The target is a reverse transcriptase zinc-binding domain-containing protein from Eleusine coracana subsp. coracana.

Target sequence: MKPCFWGRCILSLIRESGRVGRLPKCRFFLWLVAHDRCWTADRLAHRGLEHPEKCPLCDQEDETIDHILVSCVFARQFWFSLLRQVGLQQLSPLPDNKCFMEWWKMASEAAGGLTSRGLNTLIILGAWILWNHRNRCVFDGVSPSLAAALVQAGEERYLWELAGAKGFILFDSPAP

Starting minibinder: MTFEQAKERLREWYRENGGPAELDGVETDDDLADESVYQIDRSPDRDNDEIAEAALIVNEELEARR

Co-folded model of the target and the binder:
């Protein structure tokens, strides 16, 4: 399945940033998201493979990539807390946001200008953290923890800034 | 890295890591690509930027050939 126009735009931005830190795995992850090829429970079930019964983060709904990244109650709490750290909590996903790429597009357009560059980098980071947290729950038996996910996001943001991810600098400025 | 080099790098990685018991079932390029997706997220402590790049090269090329 080919990515939509927004998916192609995001893949281009990710390609440019692929020289820093842990970006190759993050780039591959987002390529899979854009092509709907992540091995969530719904994809495993489609192939007749063993899969979790419910989302490993919220334990309430079936796992899909859009659920994990945007509609899950855990994900929505994560995004609100993460975006609040940079004063953009009003762009957080709402309960009726069901598609990660559509939410991302709308949030980026609403942010506009230079803020959208920082927001896009933060959304890439946040999606990467959510996916890693989900994998630890599935493969290592870790219980989901919003606090742990947010700590990891902060640590990873620091590493990405050291490696040259400059969009985050825009969030350190005082409010106008 | 070329497409053929990326495929060989993924096969080497599977052999080094004890690959799934069903490595014999990885006969086609599509099988190799699917296995790369299945395996790469199972252990973050075994992350390798070269492996992620090889997986992207293989998967992106096969998608383009459709």
């Amino acid at each position: 399945m080919k990515p939509c126009f927004w998916g192609r735009c995001i893949l281009s931005l990710i390609r440019e940033s692929g020289r820093v830190g842990r970006l190759p795995k993050c780039r591959f992850f987002l390529w899979l998201v854009a092509h709907d090829r992540c091995w969530t429970a719904d994809r495993l079930a489609h192939r007749g493979l063993e899969h979790p019964e419910k989302c490993p983060l919220c334990d309430q709904e079936d796992e899909t990539i859009d659920h994990i990244l945007v509609s899950c109650v855990f994900a929505r709490q994560f995004w609100f807390s993460l975006l609040r750290q940079v004063g953009l909590q009003q762009l957080s996903p709402l309960p009726d946001n069901k598609c990660f790429m559509e939410w991302w597009k709308m949030a980026s357009e609403a942010a506009g200008g230079l803020t959208s560059r920082g927001l896009n980098t933060l959304i890439i980071l946040g999606a990467w953290i959510l996916w890693n947290h989900r994998n630890r729950c599935v493969f290592d038996g870790v219980s989901p923890s919003l606090a742990a996910a947010l700590v990891q996001a902060g640590e990873e943001r620091y590493l990405w800034e050291l490696a040259g991810a400059k969009g985050f600098i825009l969030f350190d400025s005082p409010a106008p | 890295m070329t497409f053929e080099q990326a495929k060989e790098r993924l096969r080497e990685w599977y052999r080094e890591n004890g690959g799934p018991a069903e490595l014999d079932g990885v006969e086609t390029d599509d099988d190799l690509a699917d296995e790369s997706v299945y395996q790469i997220d199972r252990s973050p402590d075994r992350d390798n930027d070269e492996i992620a790049e090889a997986a992207l090269i293989v998967n992106e090329e096969l998608e383009a050939r459709r």

All structures and binding changes here are computed predictions for each variant, not measurements.

## Design 1: V37W

V37, on binder helix 3, rests against target L32 and W39. V37W seems to hurt predicted binding, so the starting sequence remains the current lead. The variant cannot be placed reliably on the target, perhaps because an indole is too bulky for a spot that fits valine.

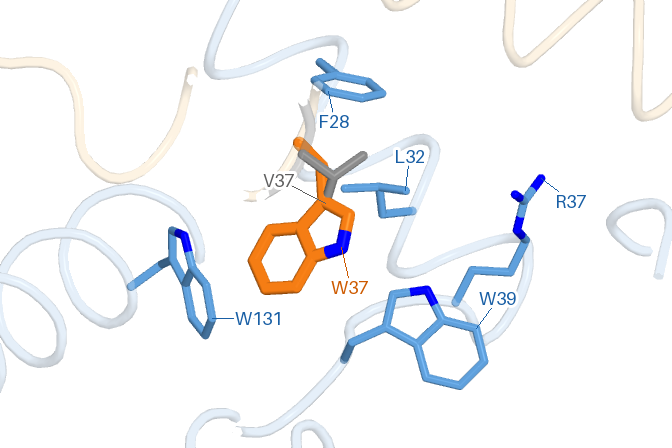
V37W, with the old side chain in gray, the new one in orange, and target residues including L32 and W39 in blue. These views use one predicted model apiece and draw its polar contacts as dashes; the discussion ignores those that don't recur across predictions.

## Design 2: D49R, E60I

On binder helix 4, D49 touches target P24, while E60 lies against target W31 and forms a salt bridge with R15. With D49R and E60I included, the binder is expected to underperform the current lead. No dependable binding mode emerges. Either the charge reversal or the loss of the salt bridge could be responsible.

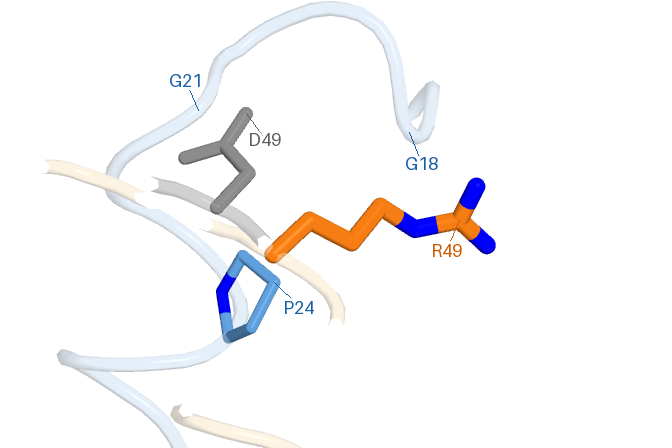
D49R near target G18, G21 and P24.

## Design 3: D41Y

Binder D41, on helix 3, touches target W131 and hydrogen bonds to it. All told, the D41Y variant is predicted to bind more strongly, and it becomes the current lead.

The tyrosine contacts target K25, F28, F29, L32, W128 and W131, and hydrogen bonds to the backbone of K25 and F29. Binder Y38 also gains target L44, and binder I40 and N48 pack against target K25. In this background, the ring probably fills an aromatic pocket while its hydroxyl satisfies backbone polar groups.

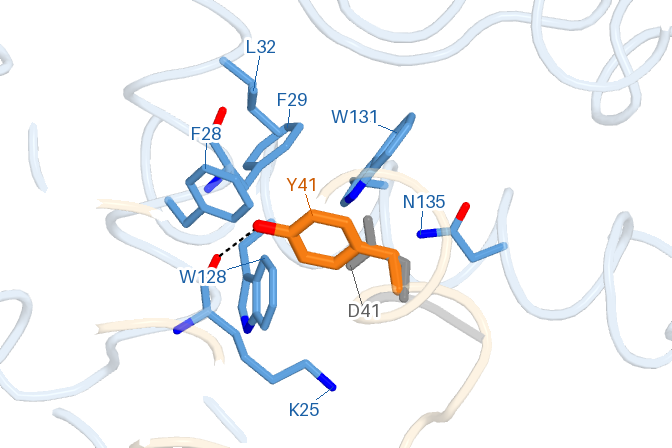
D41Y among target K25, F28, F29, W128 and W131.

## Design 4: G19V, Y41N, E60M

G19V changes a binder loop with no steady target contact, Y41N replaces the pocket tyrosine, and E60M removes the partner of target R15. This binder is a weaker predicted hit than the current lead.

N41 touches target W131 and hydrogen bonds to it and, through its own backbone, to N135. M60 meets target L11 and W31. Losing the ring's broad packing may be the cost here, but the three effects cannot be separated.

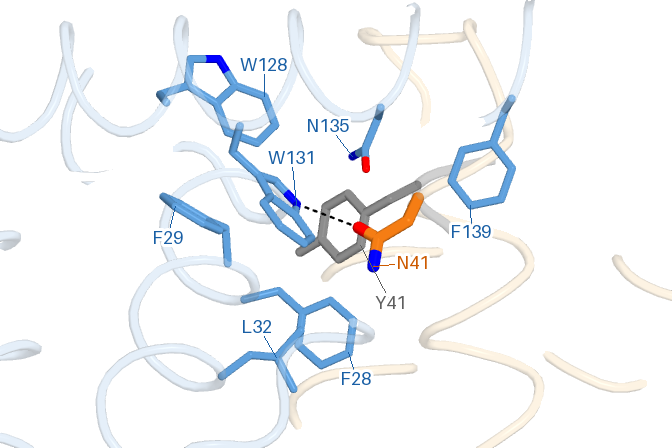
Y41N with target F28, F29, W131 and N135.

## Design 5: Y41W, P44E

Y41W enlarges the binder's pocket residue, and P44E replaces a loop proline that touches target R136. The pair seems to hurt predicted binding badly, and the binder's placement becomes uncertain. Tryptophan lacks the hydroxyl and may fit poorly, while losing proline could loosen the loop.

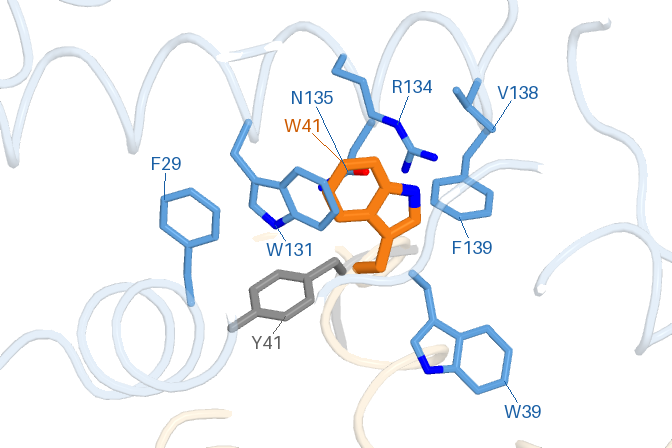
Y41W laid onto the earlier design's pose, near target F29, W39 and W131.

## Design 6: A55I, E60V, R66W

Binder A55 sits against target F28, E60 engages target R15 and W31, and R66 lies near the like-charged target R37. As long as A55I, E60V and R66W are all present, the binder is predicted to fall far behind the current lead. There is no trustworthy complex to inspect. Two β-branched residues might destabilize helix 4, or the isoleucine might crowd target F28.

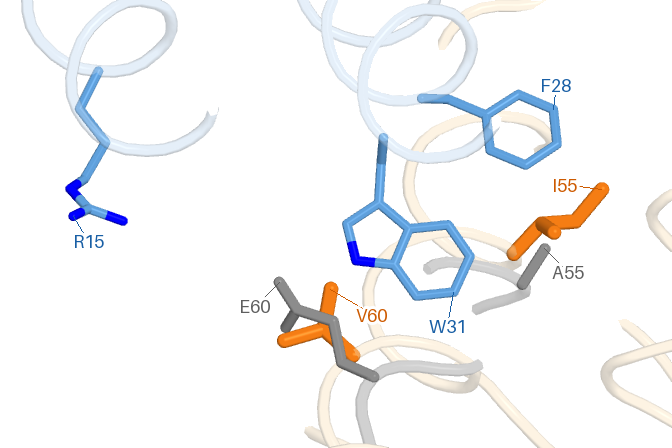
E60V and A55I beside target R15, F28 and W31.

## Design 7: N59H, E60M

Binder N59 lies on target F28 and W31 and hydrogen bonds to R37, while binder E60 pairs with target R15. Overall, the N59H/E60M variant binds more strongly in the model and becomes the current lead, keeping D41Y.

H59 stays on target F28 and W31, and M60 contacts L11 and W31. Both old polar links disappear, as does the salt bridge from binder D34 to target R37. Better packing around target W31 plausibly outweighs those losses, though neither mutation can take sole credit.

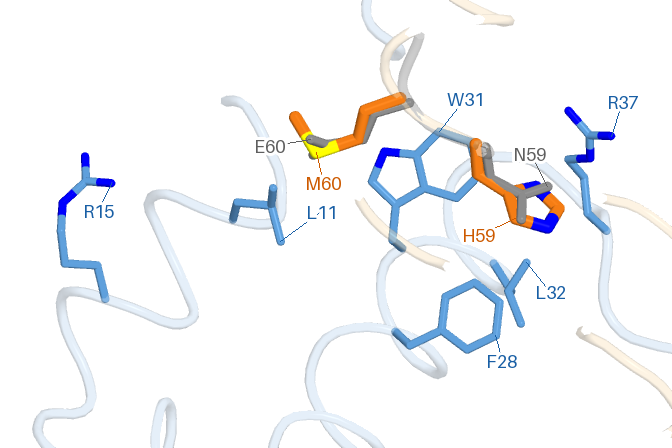
N59H and E60M with target L11, R15, F28, W31 and R37.

## Design 8: P44G, A55I, L56V

Binder P44 only grazes target R136 and D140, A55 touches target F28, and L56 covers target R27, F28 and W31. The binder with P44G, A55I and L56V is a far weaker predicted hit than the current lead, with no well-defined placement. Once again, two β-branched residues in helix 4 are suspects, and glycine may make the loop too flexible.

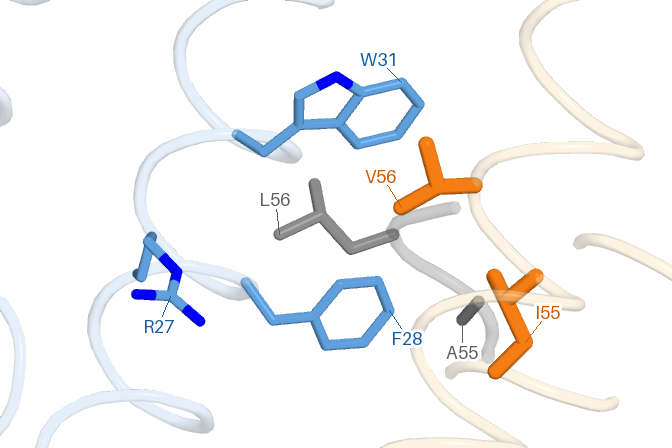
L56V and A55I facing target R27, F28 and W31.

## Design 9: G19V, Y41N

These mutations return, now alongside H59 and M60. Binder G19 has no regular target partner, while Y41 fills the aromatic pocket and bonds to the target backbone. Together, G19V and Y41N appear to reduce modelled binding.

N41 contacts only target W131, including a hydrogen bond, and binder D45 loses a backbone hydrogen bond to target K25. V19 stays off the interface, so apparently nothing here compensates for the missing ring.

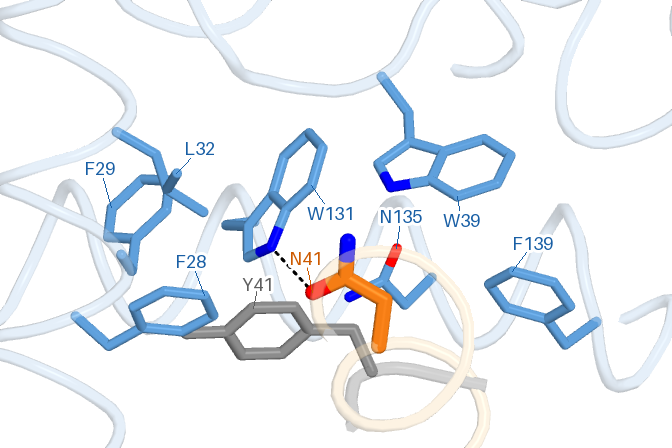
Y41N near target F28, F29, L32 and W131.

## Design 10: H59Q

Binder H59 leans on target F28 and W31. With H59Q in place, the binder is expected to trail the current lead. Glutamine touches the same residues, and binder V37 even gains target F28, so the contacts do not explain the drop. A flat imidazole may suit those aromatic neighbors better than a flexible amide.

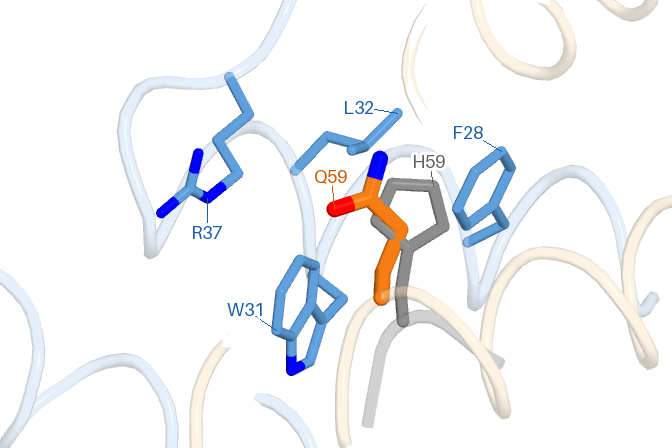
H59Q beside target F28, W31, L32 and R37.

## Design 11: Y41Q, R46S, H59A

Y41Q removes the binder's pocket ring, R46S changes a loop residue with no consistent target contact, and H59A trims the side chain on target F28 and W31. Taken together, they give far weaker predicted binding. The binder finds no convincing position, plausibly because helices 3 and 4 lose packing at once.

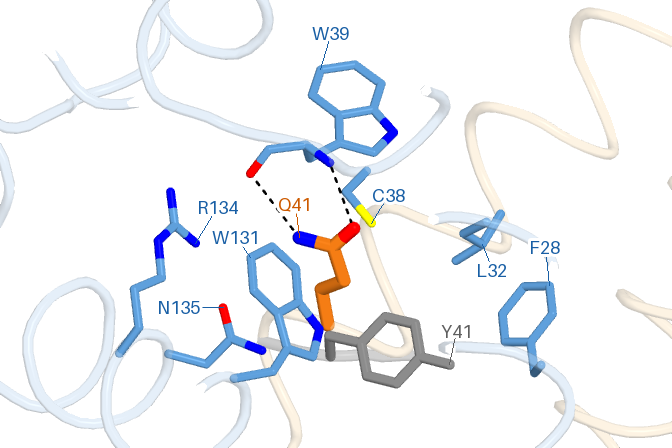
Y41Q with target F28, L32, W39 and W131.

## Design 12: Y41W, R42N, A52S

Binder Y41 occupies the pocket, R42 lies against target F139, and A52 touches target P24 and K25. With Y41W, R42N and A52S, the binder is a much weaker computed hit than the current lead.

W41 contacts target F29, W39 and W131 without the tyrosine's backbone hydrogen bonds. N42 hardly reaches target F139, and S52 keeps alanine's neighbors. Target K25 gains a salt bridge with binder D47 but loses binder D45 and N48. Poorer seating of helix 3 is one possible explanation.

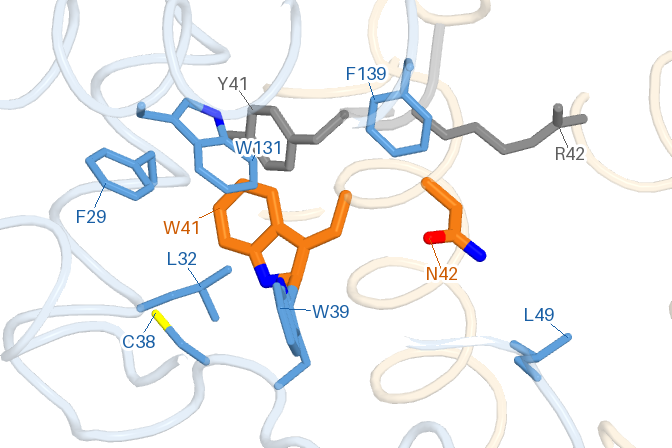
Y41W and R42N among target F29, W39, W131 and F139.

## Design 13: G25A

Binder G25 is in a loop with no lasting target contact. G25A seems not to matter for predicted binding, and it is not carried forward. The alanine also stays clear of the target, suggesting that the extra methyl is tolerated but adds nothing.

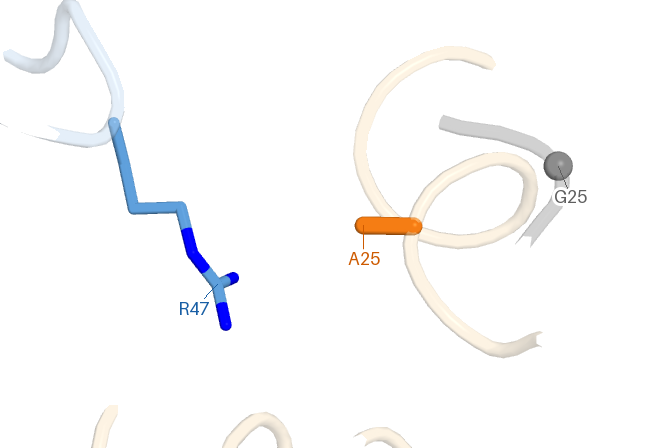
G25A and target R47, with the old binder laid onto the new pose.

## Design 14: R42Y

R42, on binder helix 3, contacts target F139. So long as it carries R42Y, the binder is predicted to underperform the current lead.

Y42 reaches target W39, W131 and F139 and hydrogen bonds to the W39 backbone. However, binder Y38, Y41 and D45 lose their links to target F139, W128 and K25, respectively. The new ring probably gains its contacts at its neighbors' expense.

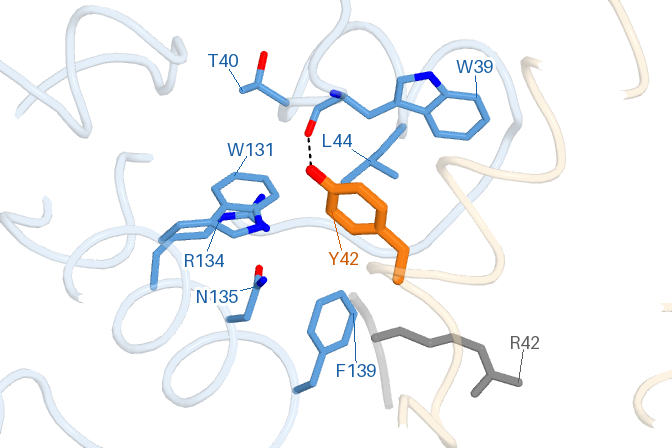
R42Y near target W39, W131 and F139.

## Design 15: Y14M, G19V, Y41N

Neither Y14, on binder helix 1, nor loop residue G19 steadily touches the target, whereas Y41 spans the aromatic pocket. All told, the Y14M/G19V/Y41N variant is predicted to bind far more strongly and becomes the current lead.

M14 and V19 remain off the interface, and N41 sits against target W131 and N135. Binder R46 now touches target N135 and forms a salt bridge with D140. Binder D49 hydrogen bonds to the backbone of target K25, which loses its links to binder D45 and N48.

Only Y14M separates this from design 9, so it makes the difference in this background. It may repack the binder so that the loop after helix 3 sits differently. Whether it would help alongside Y41 is untested.

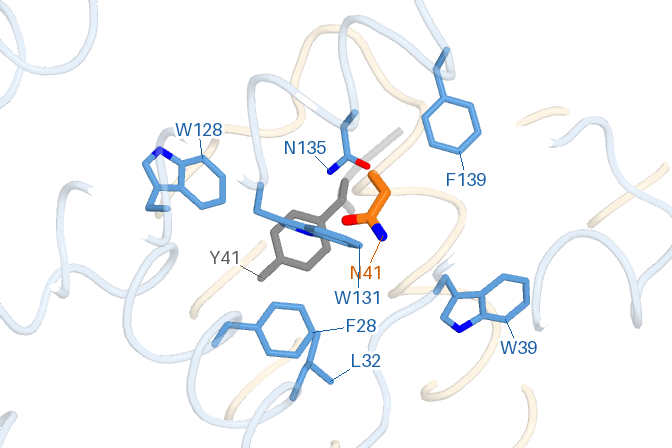
Y41N with target W128, W131, N135 and F139.

## Design 16: R46Q, R66G

Binder R46 touches target N135 and R136 and pairs with D140. Both it and binder R66 sit near like charges, target R136 and R37 respectively. The binder with R46Q and R66G is a far weaker predicted hit than the current lead.

Q46 merely brushes target K25, G66 has no steady contact, and binder D49 loses its hold on K25. The lost salt bridge is a likely cause, although R66G may contribute.

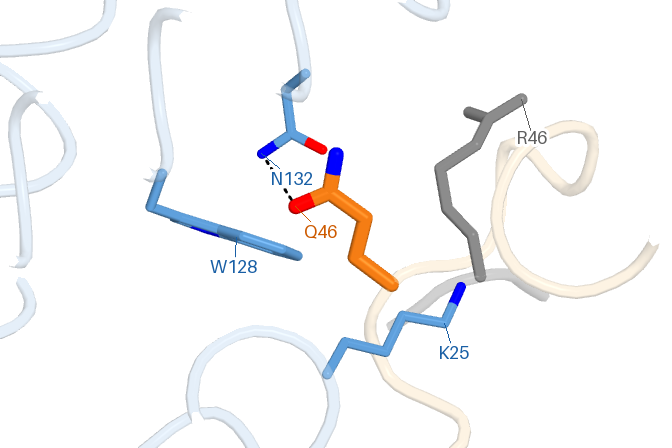
R46Q with target K25, W128 and N132, the old binder laid onto the new pose.

## What the predictions favor

Design 15 is the overall best, with a confidently modelled interface and far stronger predicted binding than the start. Its net mutations are Y14M, G19V, D41N, N59H and E60M.

Final sequence: MTFEQAKERLREWMRENGVPAELDGVETDDDLADESVYQINRSPDRDNDEIAEAALIVHMELEARR

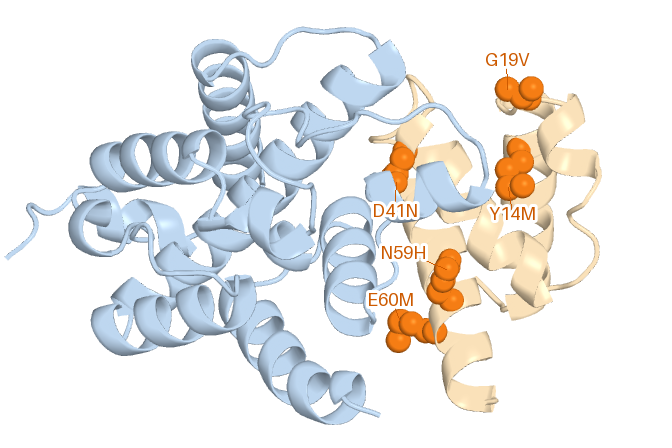
The final complex, with the target in pale blue, the binder in pale orange, and side chains that differ from the start as orange spheres.

The predictions favor two helices covering the target's aromatic surface. On binder helix 4, that means small A52 and A55 against target F28, with L56, a histidine ring at 59 and nonpolar M60 around target W31. On helix 3, compact V37 and aromatic Y38 cover target W39. Position 41 depends on context: tyrosine beats aspartate, but the best design uses asparagine together with M14 and V19.

Complementary charges surround this patch. Binder R46 pairs with target D140, binder D34 and E35 with target R47, and binder E63 with target R37.

The predictions disfavor tryptophan at binder position 37, tyrosine at 42 and glutamine at 59. Tryptophan at 41, added β-branched residues on helix 4's contact face, and removing R46 once it reaches target D140 also look risky, though that evidence comes only from combined mutations.